# Editing an antibody against a Streptomyces cold shock domain

The target is a cold shock domain-containing protein from Streptomyces, possibly just one domain of it. The site spans strands, neighboring loops and helical segments, mixing aromatic and charged side chains.

Target sequence: MPRGTVKWFGPDEGYGVIVRNGGEPDAIVYFSAIQMCCRARGLMTGDKVSFDVMADSEGVRAENVRRTEPGCWASRVDDPP

Starting antibody variable domains: VH: QVQLLESGAELARPGASVKLSCKASGYTFEHYSMQWVRQRPGQGLEWIGAINAEFNIRRYSQKFKGKATLTADTSSSTASMQLSSLASEDSAVYYCARLGRRSGYWGQGTSVTVSS VL: DIQMTQSPSSLSASLGGKVTITCKANQDIENFLAWYQHKPGKGPRLLIYYASTLQSGISSRFSGSGSGRDYSFSISNLEPEDAATYYCLQLLSISYTFGGGTKLEIK

Modelled complex:
Amino acid sequence: MPRGTVKWFGPDEGYGVIVRNGGEPDAIVYFSAIQMCCRARGLMTGDKVSFDVMADSEGVRAENVRRTEPGCWASRVDDPP
Amino acid sequence: QVQLLESGAELARPGASVKLSCKASGYTFEHYSMQWVRQRPGQGLEWIGAINAEFNIRRYSQKFKGKATLTADTSSSTASMQLSSLASEDSAVYYCARLGRRSGYWGQGTSVTVSS
Amino acid sequence: DIQMTQSPSSLSASLGGKVTITCKANQDIENFLAWYQHKPGKGPRLLIYYASTLQSGISSRFSGSGSGRDYSFSISNLEPEDAATYYCLQLLSISYTFGGGTKLEIK
């Protein structure tokens, strides 16, 4: 399963960018593609994630995205109140 | 404080192109997408598209694909929109805006008038 | 593209009264919906975000509710300065959509 690190996620914008392991091109992640268990706390810069890769005319995107470090339900130090 | 300062009014002939600019200040420009919105006389607000300058991410409303081209320059904190093949129906006020799920900051609007 | 249907397109109401405006999306937008006020010669002003959360500095006479595809916006105790055009905006993902707008007149 493809893995990567969140480079940026704009909670105000509702999407982000994942740097894929192994030097593959970056993938865009839409809020709707994040697994429901992860949506409550969102994604943040530095999150380790696993996902499926999809490609289309708009580029490379991630689907079924979930945090693996920390896991979806785990609290982060910088979680919003 | 967040400020979005748009370029001045434009008068153009049918078939021409214009480039509108929006200078941002009071926040880290590349951390947010910039939105563009149109309002034709007597009509409602229409979302045109958005650009994230740091990652070269652009999205357009279906209606404006081929009409609008969004660019941005992080060194000058400036977003730009080029409107091509202008027609009278492109006469409108054009806003740049930083629109998000919890925030909304708008420029003052730029008037574009297309007349023969 | 997500479609937003805003109703009514215009309405008139008396000072001190209450009005309600609705927006319906053609898919679940998960409460990612904002309400804006727009007056001639000014930029639009954010009133409510996440369907029901009042923006800082905005009067509690404004309120929002709804979920899924169906959303409502209300103004109570109408004042003359409430005359404006009001818009919903869906912000589910990267592509946004405004509702058609509601022009409010105060008699």

Every structure and outcome here is computed, and none rests on a binding measurement. Numbering runs sequentially along each chain. Binder residues are marked heavy or light; all others belong to the target. Each trial builds on, and is compared with, the best design so far.

## Trial 1: heavy phenylalanine 55 to tyrosine, light phenylalanine 32 to tyrosine, light serine 93 to arginine

What do two hydroxyls and a positive charge do?

Result: Predicted binding is essentially unchanged, and the starting design stays. In a shifted pose, heavy Tyr55 retains Lys7 and Trp8 but trades Val17 for Thr45. Light Arg93 gains packing on Tyr30, while light Tyr32 only grazes Phe31. Gains and losses may cancel.

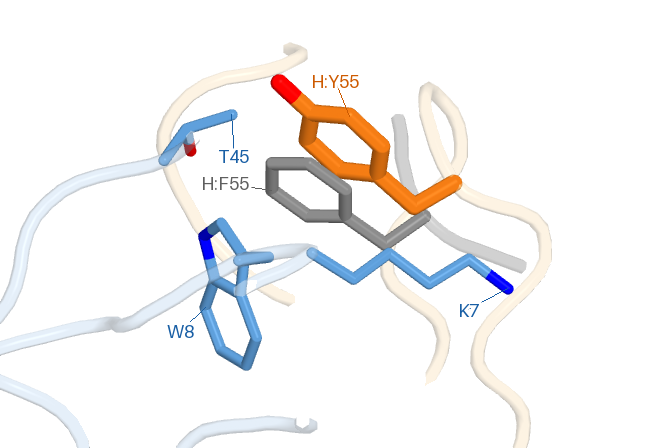
Heavy phenylalanine 55 to tyrosine near target Lys7, Trp8 and Thr45, with the old side chain gray, the new orange and the target blue. Each close-up shows one of several predicted models, with close polar atoms joined by dashes; the discussion ignores those that don't recur across predictions.

## Trial 2: heavy histidine 31 to leucine, asparagine 52 to leucine, arginine 102 to phenylalanine

How do hydrophobic residues fare across the three heavy loops?

Result: The predicted effect is negative, so the edits are dropped. Originally, heavy His31 skims Trp8 and Glu13, heavy Asn52 hydrogen-bonds to Tyr15, and heavy Arg102 bonds through its backbone to Asp12. Leucine cannot make asparagine's side-chain bond, but the variant has no reliable pose to confirm a cause.

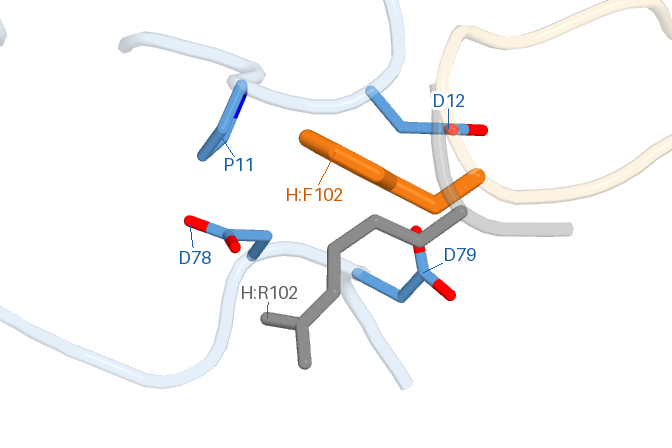
Heavy arginine 102 to phenylalanine near target Pro11, Asp12, Asp78 and Asp79.

## Trial 3: heavy tyrosine 32 to histidine, phenylalanine 55 to valine

What follows from shrinking two aromatic side chains?

Result: Predicted binding is improved, and both edits carry forward. In CDR-H1, heavy His32 keeps tyrosine's packing on Glu13 and adds a hydrogen bond, as suits a donor facing a carboxylate. In CDR-H2, heavy Val55 rests on Ile28 instead of Lys7, Trp8 and Val17. The edits' contributions cannot be separated.

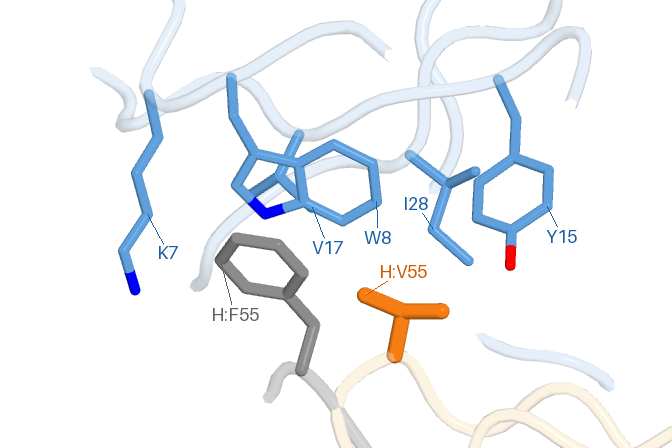
Heavy phenylalanine 55 to valine near target Lys7, Trp8, Val17 and Ile28.

## Trial 4: heavy histidine 31 to serine, heavy histidine 32 to tyrosine, light isoleucine 94 to phenylalanine

What happens when both histidines change and a light-chain ring is added?

Result: The variant ranks worse and is set aside. Heavy Ser31 loses histidine's packing on Trp8, and heavy Tyr32 gives up the Glu13 hydrogen bond. Light Phe94 meets Tyr15 and Tyr30 as isoleucine does, so the heavy edits are the likelier cause.

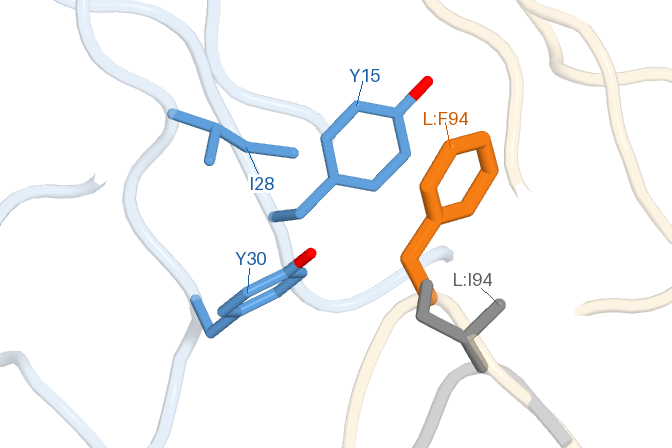
Light isoleucine 94 to phenylalanine near target Tyr15, Ile28 and Tyr30.

## Trial 5: heavy isoleucine 57 to lysine, arginine 101 to aspartate

How does the site respond to rearranged charges?

Result: The design is far less likely to bind, by the model, and is discarded without a dependable pose. Heavy Ile57 ordinarily packs on Tyr15, while heavy Arg101 in CDR-H3 grips Asp12. Aspartate could repel that acid, and lysine could spoil a hydrophobic contact.

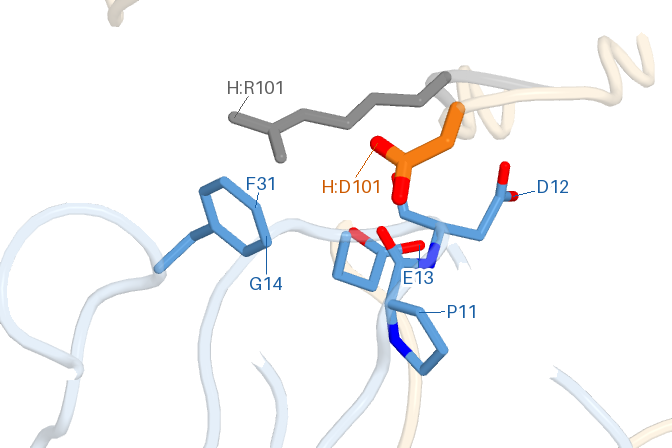
Heavy arginine 101 to aspartate near target Asp12, Glu13 and Phe31.

## Trial 6: light serine 93 to valine

What does a small branched side chain do in CDR-L3?

Result: The edit is predicted to be helpful and is kept. Serine makes no lasting contact, whereas light Val93 packs on Tyr30, plausibly covering nonpolar ring surface. Arginine also reaches this ring in trial 1, though other edits obscure its effect. Meanwhile, heavy Val55 moves from Ile28 to Lys7 and Trp8.

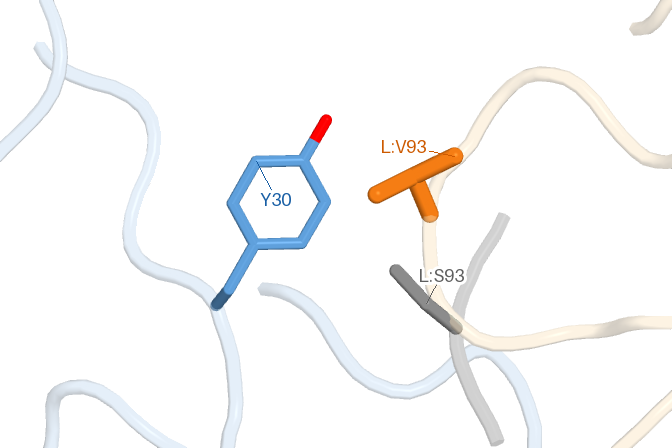
Light serine 93 to valine beside target Tyr30.

## Trial 7: heavy serine 33 to aspartate, arginine 101 to phenylalanine

How do an acid and a ring fare beside the target's acidic loop?

Result: Predicted binding is reduced, and neither edit is retained. Heavy Asp33 engages Tyr15 and Tyr30 but loses serine's backbone bond to Glu13. Heavy Phe101 reaches Phe31 while giving up packing and one bond on Asp12. The shifted pose may hold this loop less well.

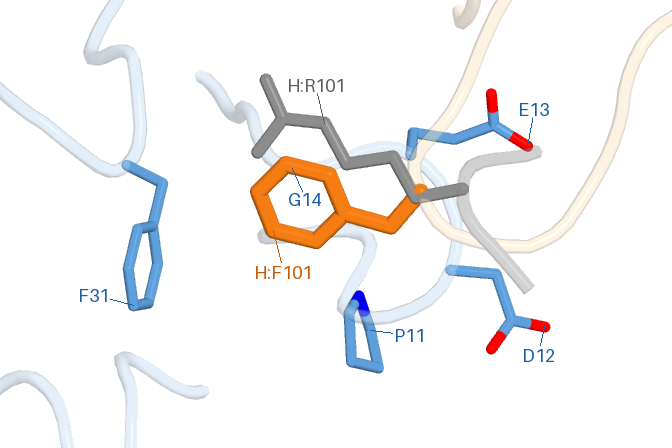
Heavy arginine 101 to phenylalanine near target Asp12, Gly14 and Phe31.

## Trial 8: heavy asparagine 52 to valine, glycine 100 to serine

What comes of removing one polar side chain and adding another?

Result: The predicted effect is strongly negative; the pair is dropped. Heavy Val52 packs on Tyr15, losing asparagine's hydrogen bond there and its Trp8 contact. Heavy Ser100, like glycine, only brushes Asp12, and the pose moves. With trial 2, this tentatively suggests a polar preference at heavy 52.

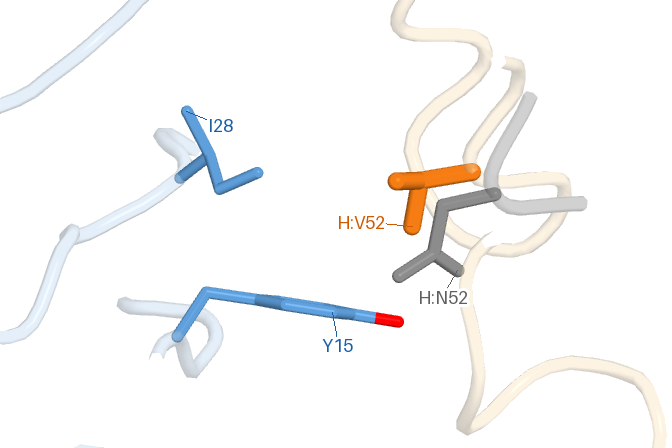
Heavy asparagine 52 to valine near target Tyr15 and Ile28.

## Trial 9: heavy arginine 59 to glycine, glycine 100 to asparagine, arginine 102 to phenylalanine

What is the effect of replacing two arginines and a glycine?

Result: The variant ranks far worse, has no trustworthy pose and is discarded. Glycine cannot form heavy Arg59's salt bridge with Glu58. The other edits may disturb CDR-H3, where heavy Arg102 bonds to Asp12 and packs on Pro81.

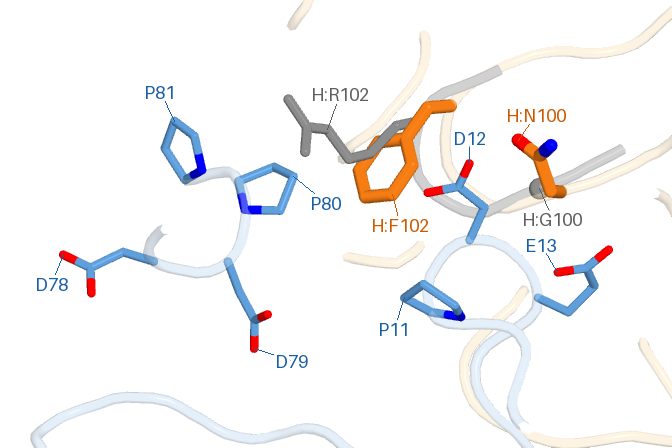
Heavy arginine 102 to phenylalanine and glycine 100 to asparagine near target Asp12, Glu13 and Pro81.

## Trial 10: heavy arginine 101 to phenylalanine, light glutamine 55 to alanine

How does this ring behave alongside a CDR-L2 edit?

Result: Predicted binding is sharply reduced, so both edits are dropped. Heavy Phe101 keeps the backbone bonds to Asp12, loses packing there, and reaches Phe31 and Val77. Light 55 has no stable contact either way. The pose shifts and light Val93 leaves Tyr30, which may contribute.

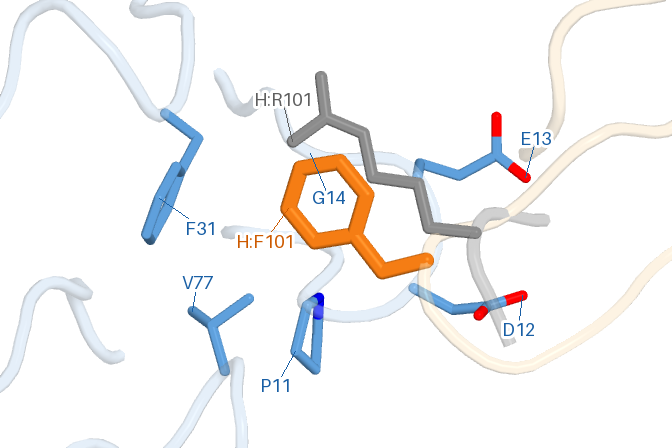
Heavy arginine 101 to phenylalanine near target Asp12, Gly14, Phe31 and Val77.

## Trial 11: heavy serine 33 to valine, light tyrosine 49 to phenylalanine

What does removing two hydroxyls do?

Result: The pair is predicted to be very harmful and is not kept. Beforehand, heavy Ser33 bonds through its backbone to Glu13, and framework residue light Tyr49 packs on Pro81. Valine may suit the polar surroundings poorly, but no credible pose emerges to show this.

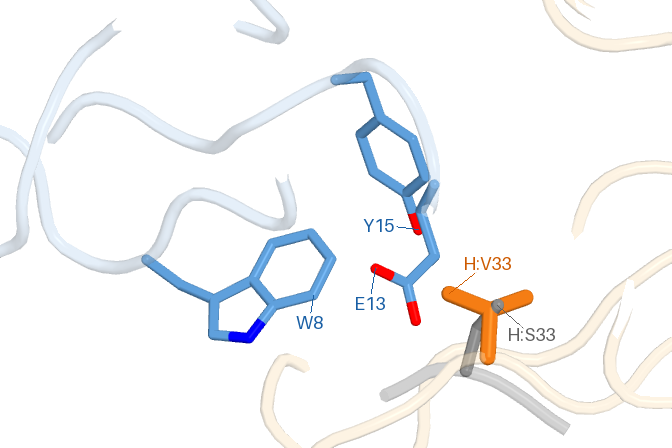
Heavy serine 33 to valine near target Trp8, Glu13 and Tyr15.

## Trial 12: heavy glutamate 54 to glutamine

What happens when this CDR-H2 charge is neutralized?

Result: The design ranks worse and is set aside. Glutamate packs on Trp8, whereas heavy Gln54 only skims Trp8 and Lys7. Looser packing in this version of the binder may be responsible, despite new contacts elsewhere.

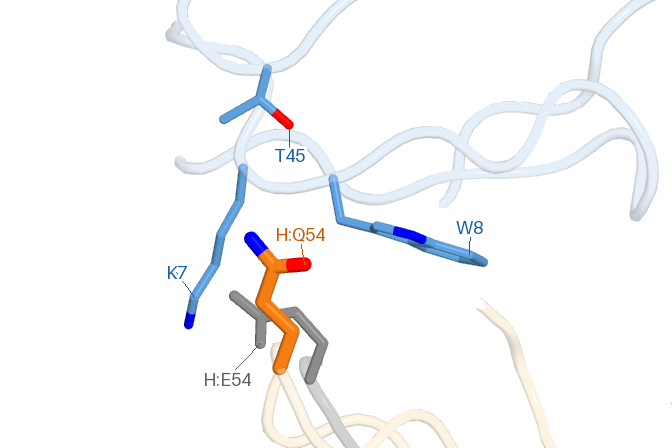
Heavy glutamate 54 to glutamine near target Lys7, Trp8 and Thr45.

## Trial 13: heavy histidine 31 to aspartate

How does an acid fare at this CDR-H1 position?

Result: The predicted effect is strongly negative, and histidine stays. Both residues bond through the backbone to Trp8, so direct contacts do not explain the loss. Repulsion from nearby Glu13 is one possibility.

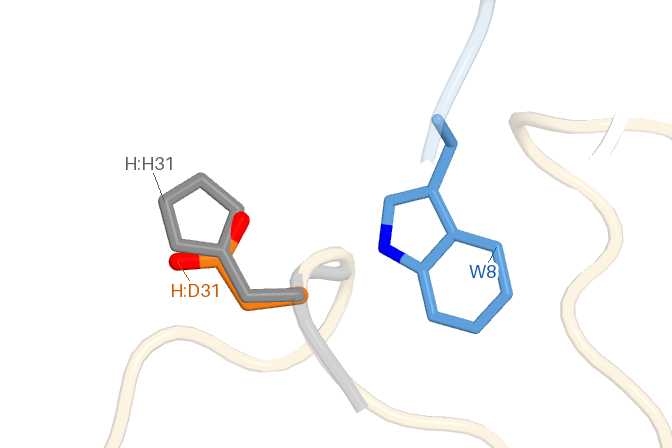
Heavy histidine 31 to aspartate beside target Trp8.

## Trial 14: heavy histidine 31 to glycine, glutamate 54 to glutamine, arginine 101 to phenylalanine

What do two familiar edits do together with a glycine?

Result: The design is more likely to bind, by the model, and all three carry forward. Heavy Phe101 now adds Phe31 while preserving arginine's bonds and packing on Asp12. Heavy Gln54 maintains the Trp8 contact, though heavy Gly31 only grazes that residue. Glycine may let the loops settle differently, but no edit can be credited alone.

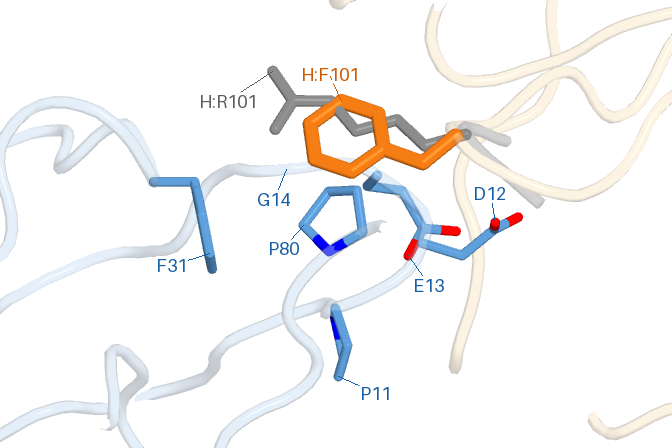
Heavy arginine 101 to phenylalanine near target Asp12, Gly14 and Phe31.

## Trial 15: heavy serine 33 to aspartate, light tyrosine 96 to arginine

How do opposite charges behave near the target's Glu13?

Result: Predicted binding is improved, making this the best design so far. Heavy Asp33 keeps serine's bonds to Glu13 and Tyr15 and packs on both, despite facing a like charge. Light Arg96 bonds to the Glu13 backbone, which tyrosine scarcely reaches, and heavy Arg98 gains a salt bridge with Asp12. The added positive charge may offset the acid, a partner absent in trial 7.

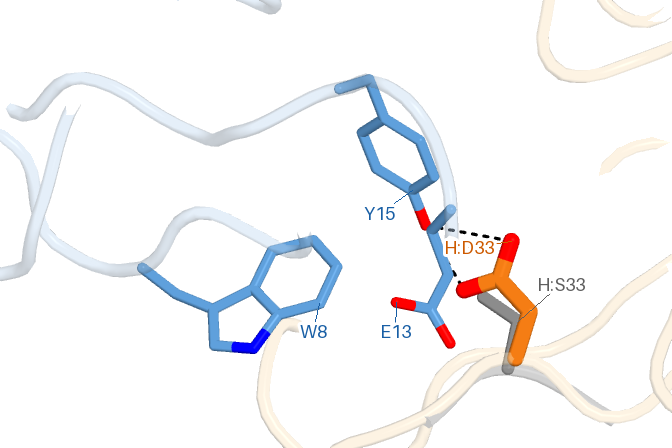
Heavy serine 33 to aspartate near target Trp8, Glu13 and Tyr15.

## Trial 16: heavy arginine 102 to glutamine

What does a neutral polar residue do here in CDR-H3?

Result: The edit is predicted to be harmless but brings no clear gain, so arginine stays. The bond to Asp12 comes from the backbone, which probably explains why glutamine serves about equally well.

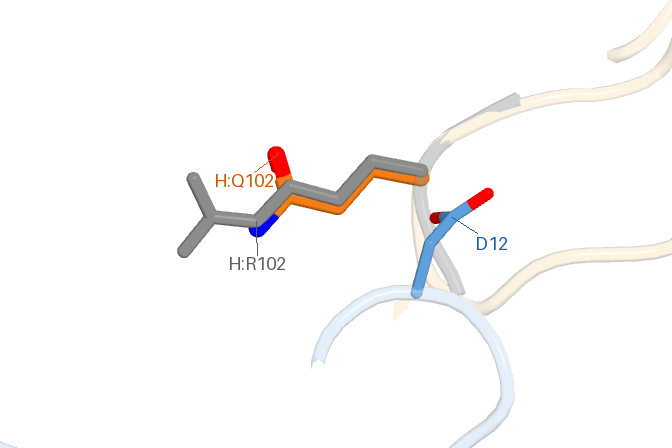
Heavy arginine 102 to glutamine beside target Asp12.

## Trial 17: heavy arginine 98 to leucine, light leucine 92 to aspartate

What follows from making the binder more negative?

Result: The variant ranks far worse and is dropped. Heavy Leu98 loses the Asp12 salt bridge, and light Asp92 loses leucine's faint contact with Tyr30 and Ser32. The pose shifts, and heavy Phe101 leaves Phe31. The missing bridge is a plausible, though untested, cause.

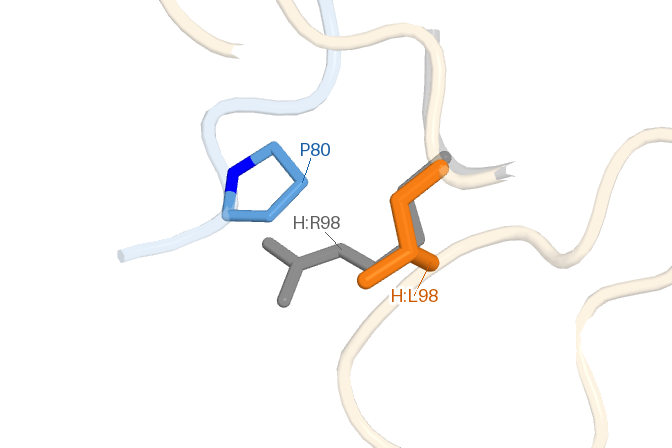
Heavy arginine 98 to leucine, with target Pro80.

## What this target wants from a binder

The overall best design comes from trial 15, combines the edits of trials 3, 6, 14 and 15, and ranks far better than the start.

Final sequences: VH: QVQLLESGAELARPGASVKLSCKASGYTFEGHDMQWVRQRPGQGLEWIGAINAQVNIRRYSQKFKGKATLTADTSSSTASMQLSSLASEDSAVYYCARLGFRSGYWGQGTSVTVSS VL: DIQMTQSPSSLSASLGGKVTITCKANQDIENFLAWYQHKPGKGPRLLIYYASTLQSGISSRFSGSGSGRDYSFSISNLEPEDAATYYCLQLLVISRTFGGGTKLEIK

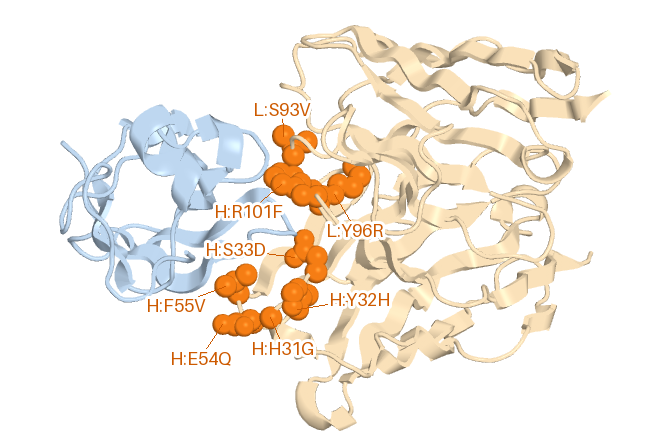
The final complex, with the target pale blue, the binder pale orange and the changed side chains as orange spheres.

The predictions favor hydrogen-bond donors and positive charge around the target's acids. Heavy Arg98, heavy Ser103 and the backbone of heavy 101 and 102 hold Asp12. Heavy His32, the heavy Asp33 backbone and light Arg96 hold Glu13. Heavy Arg59 and Lys65 pair with Glu58.

On the aromatic surface, they favor compact hydrophobic side chains: heavy Val55 on Trp8, heavy Ile57 on Tyr15, and light Val93 and Ile94 on Tyr30. The rings of heavy Phe101 and light Phe32 cover Phe31.

They disfavor aspartate at heavy 31. Less certainly, because the edits come in groups, they disfavor aspartate at heavy 101, hydrophobic residues at heavy 33, 52 and 102, and losing heavy Arg59 or Arg98. Heavy Asp33, Gln54 and Phe101 each appear in both better and worse designs, so they are best judged together with their accompanying edits.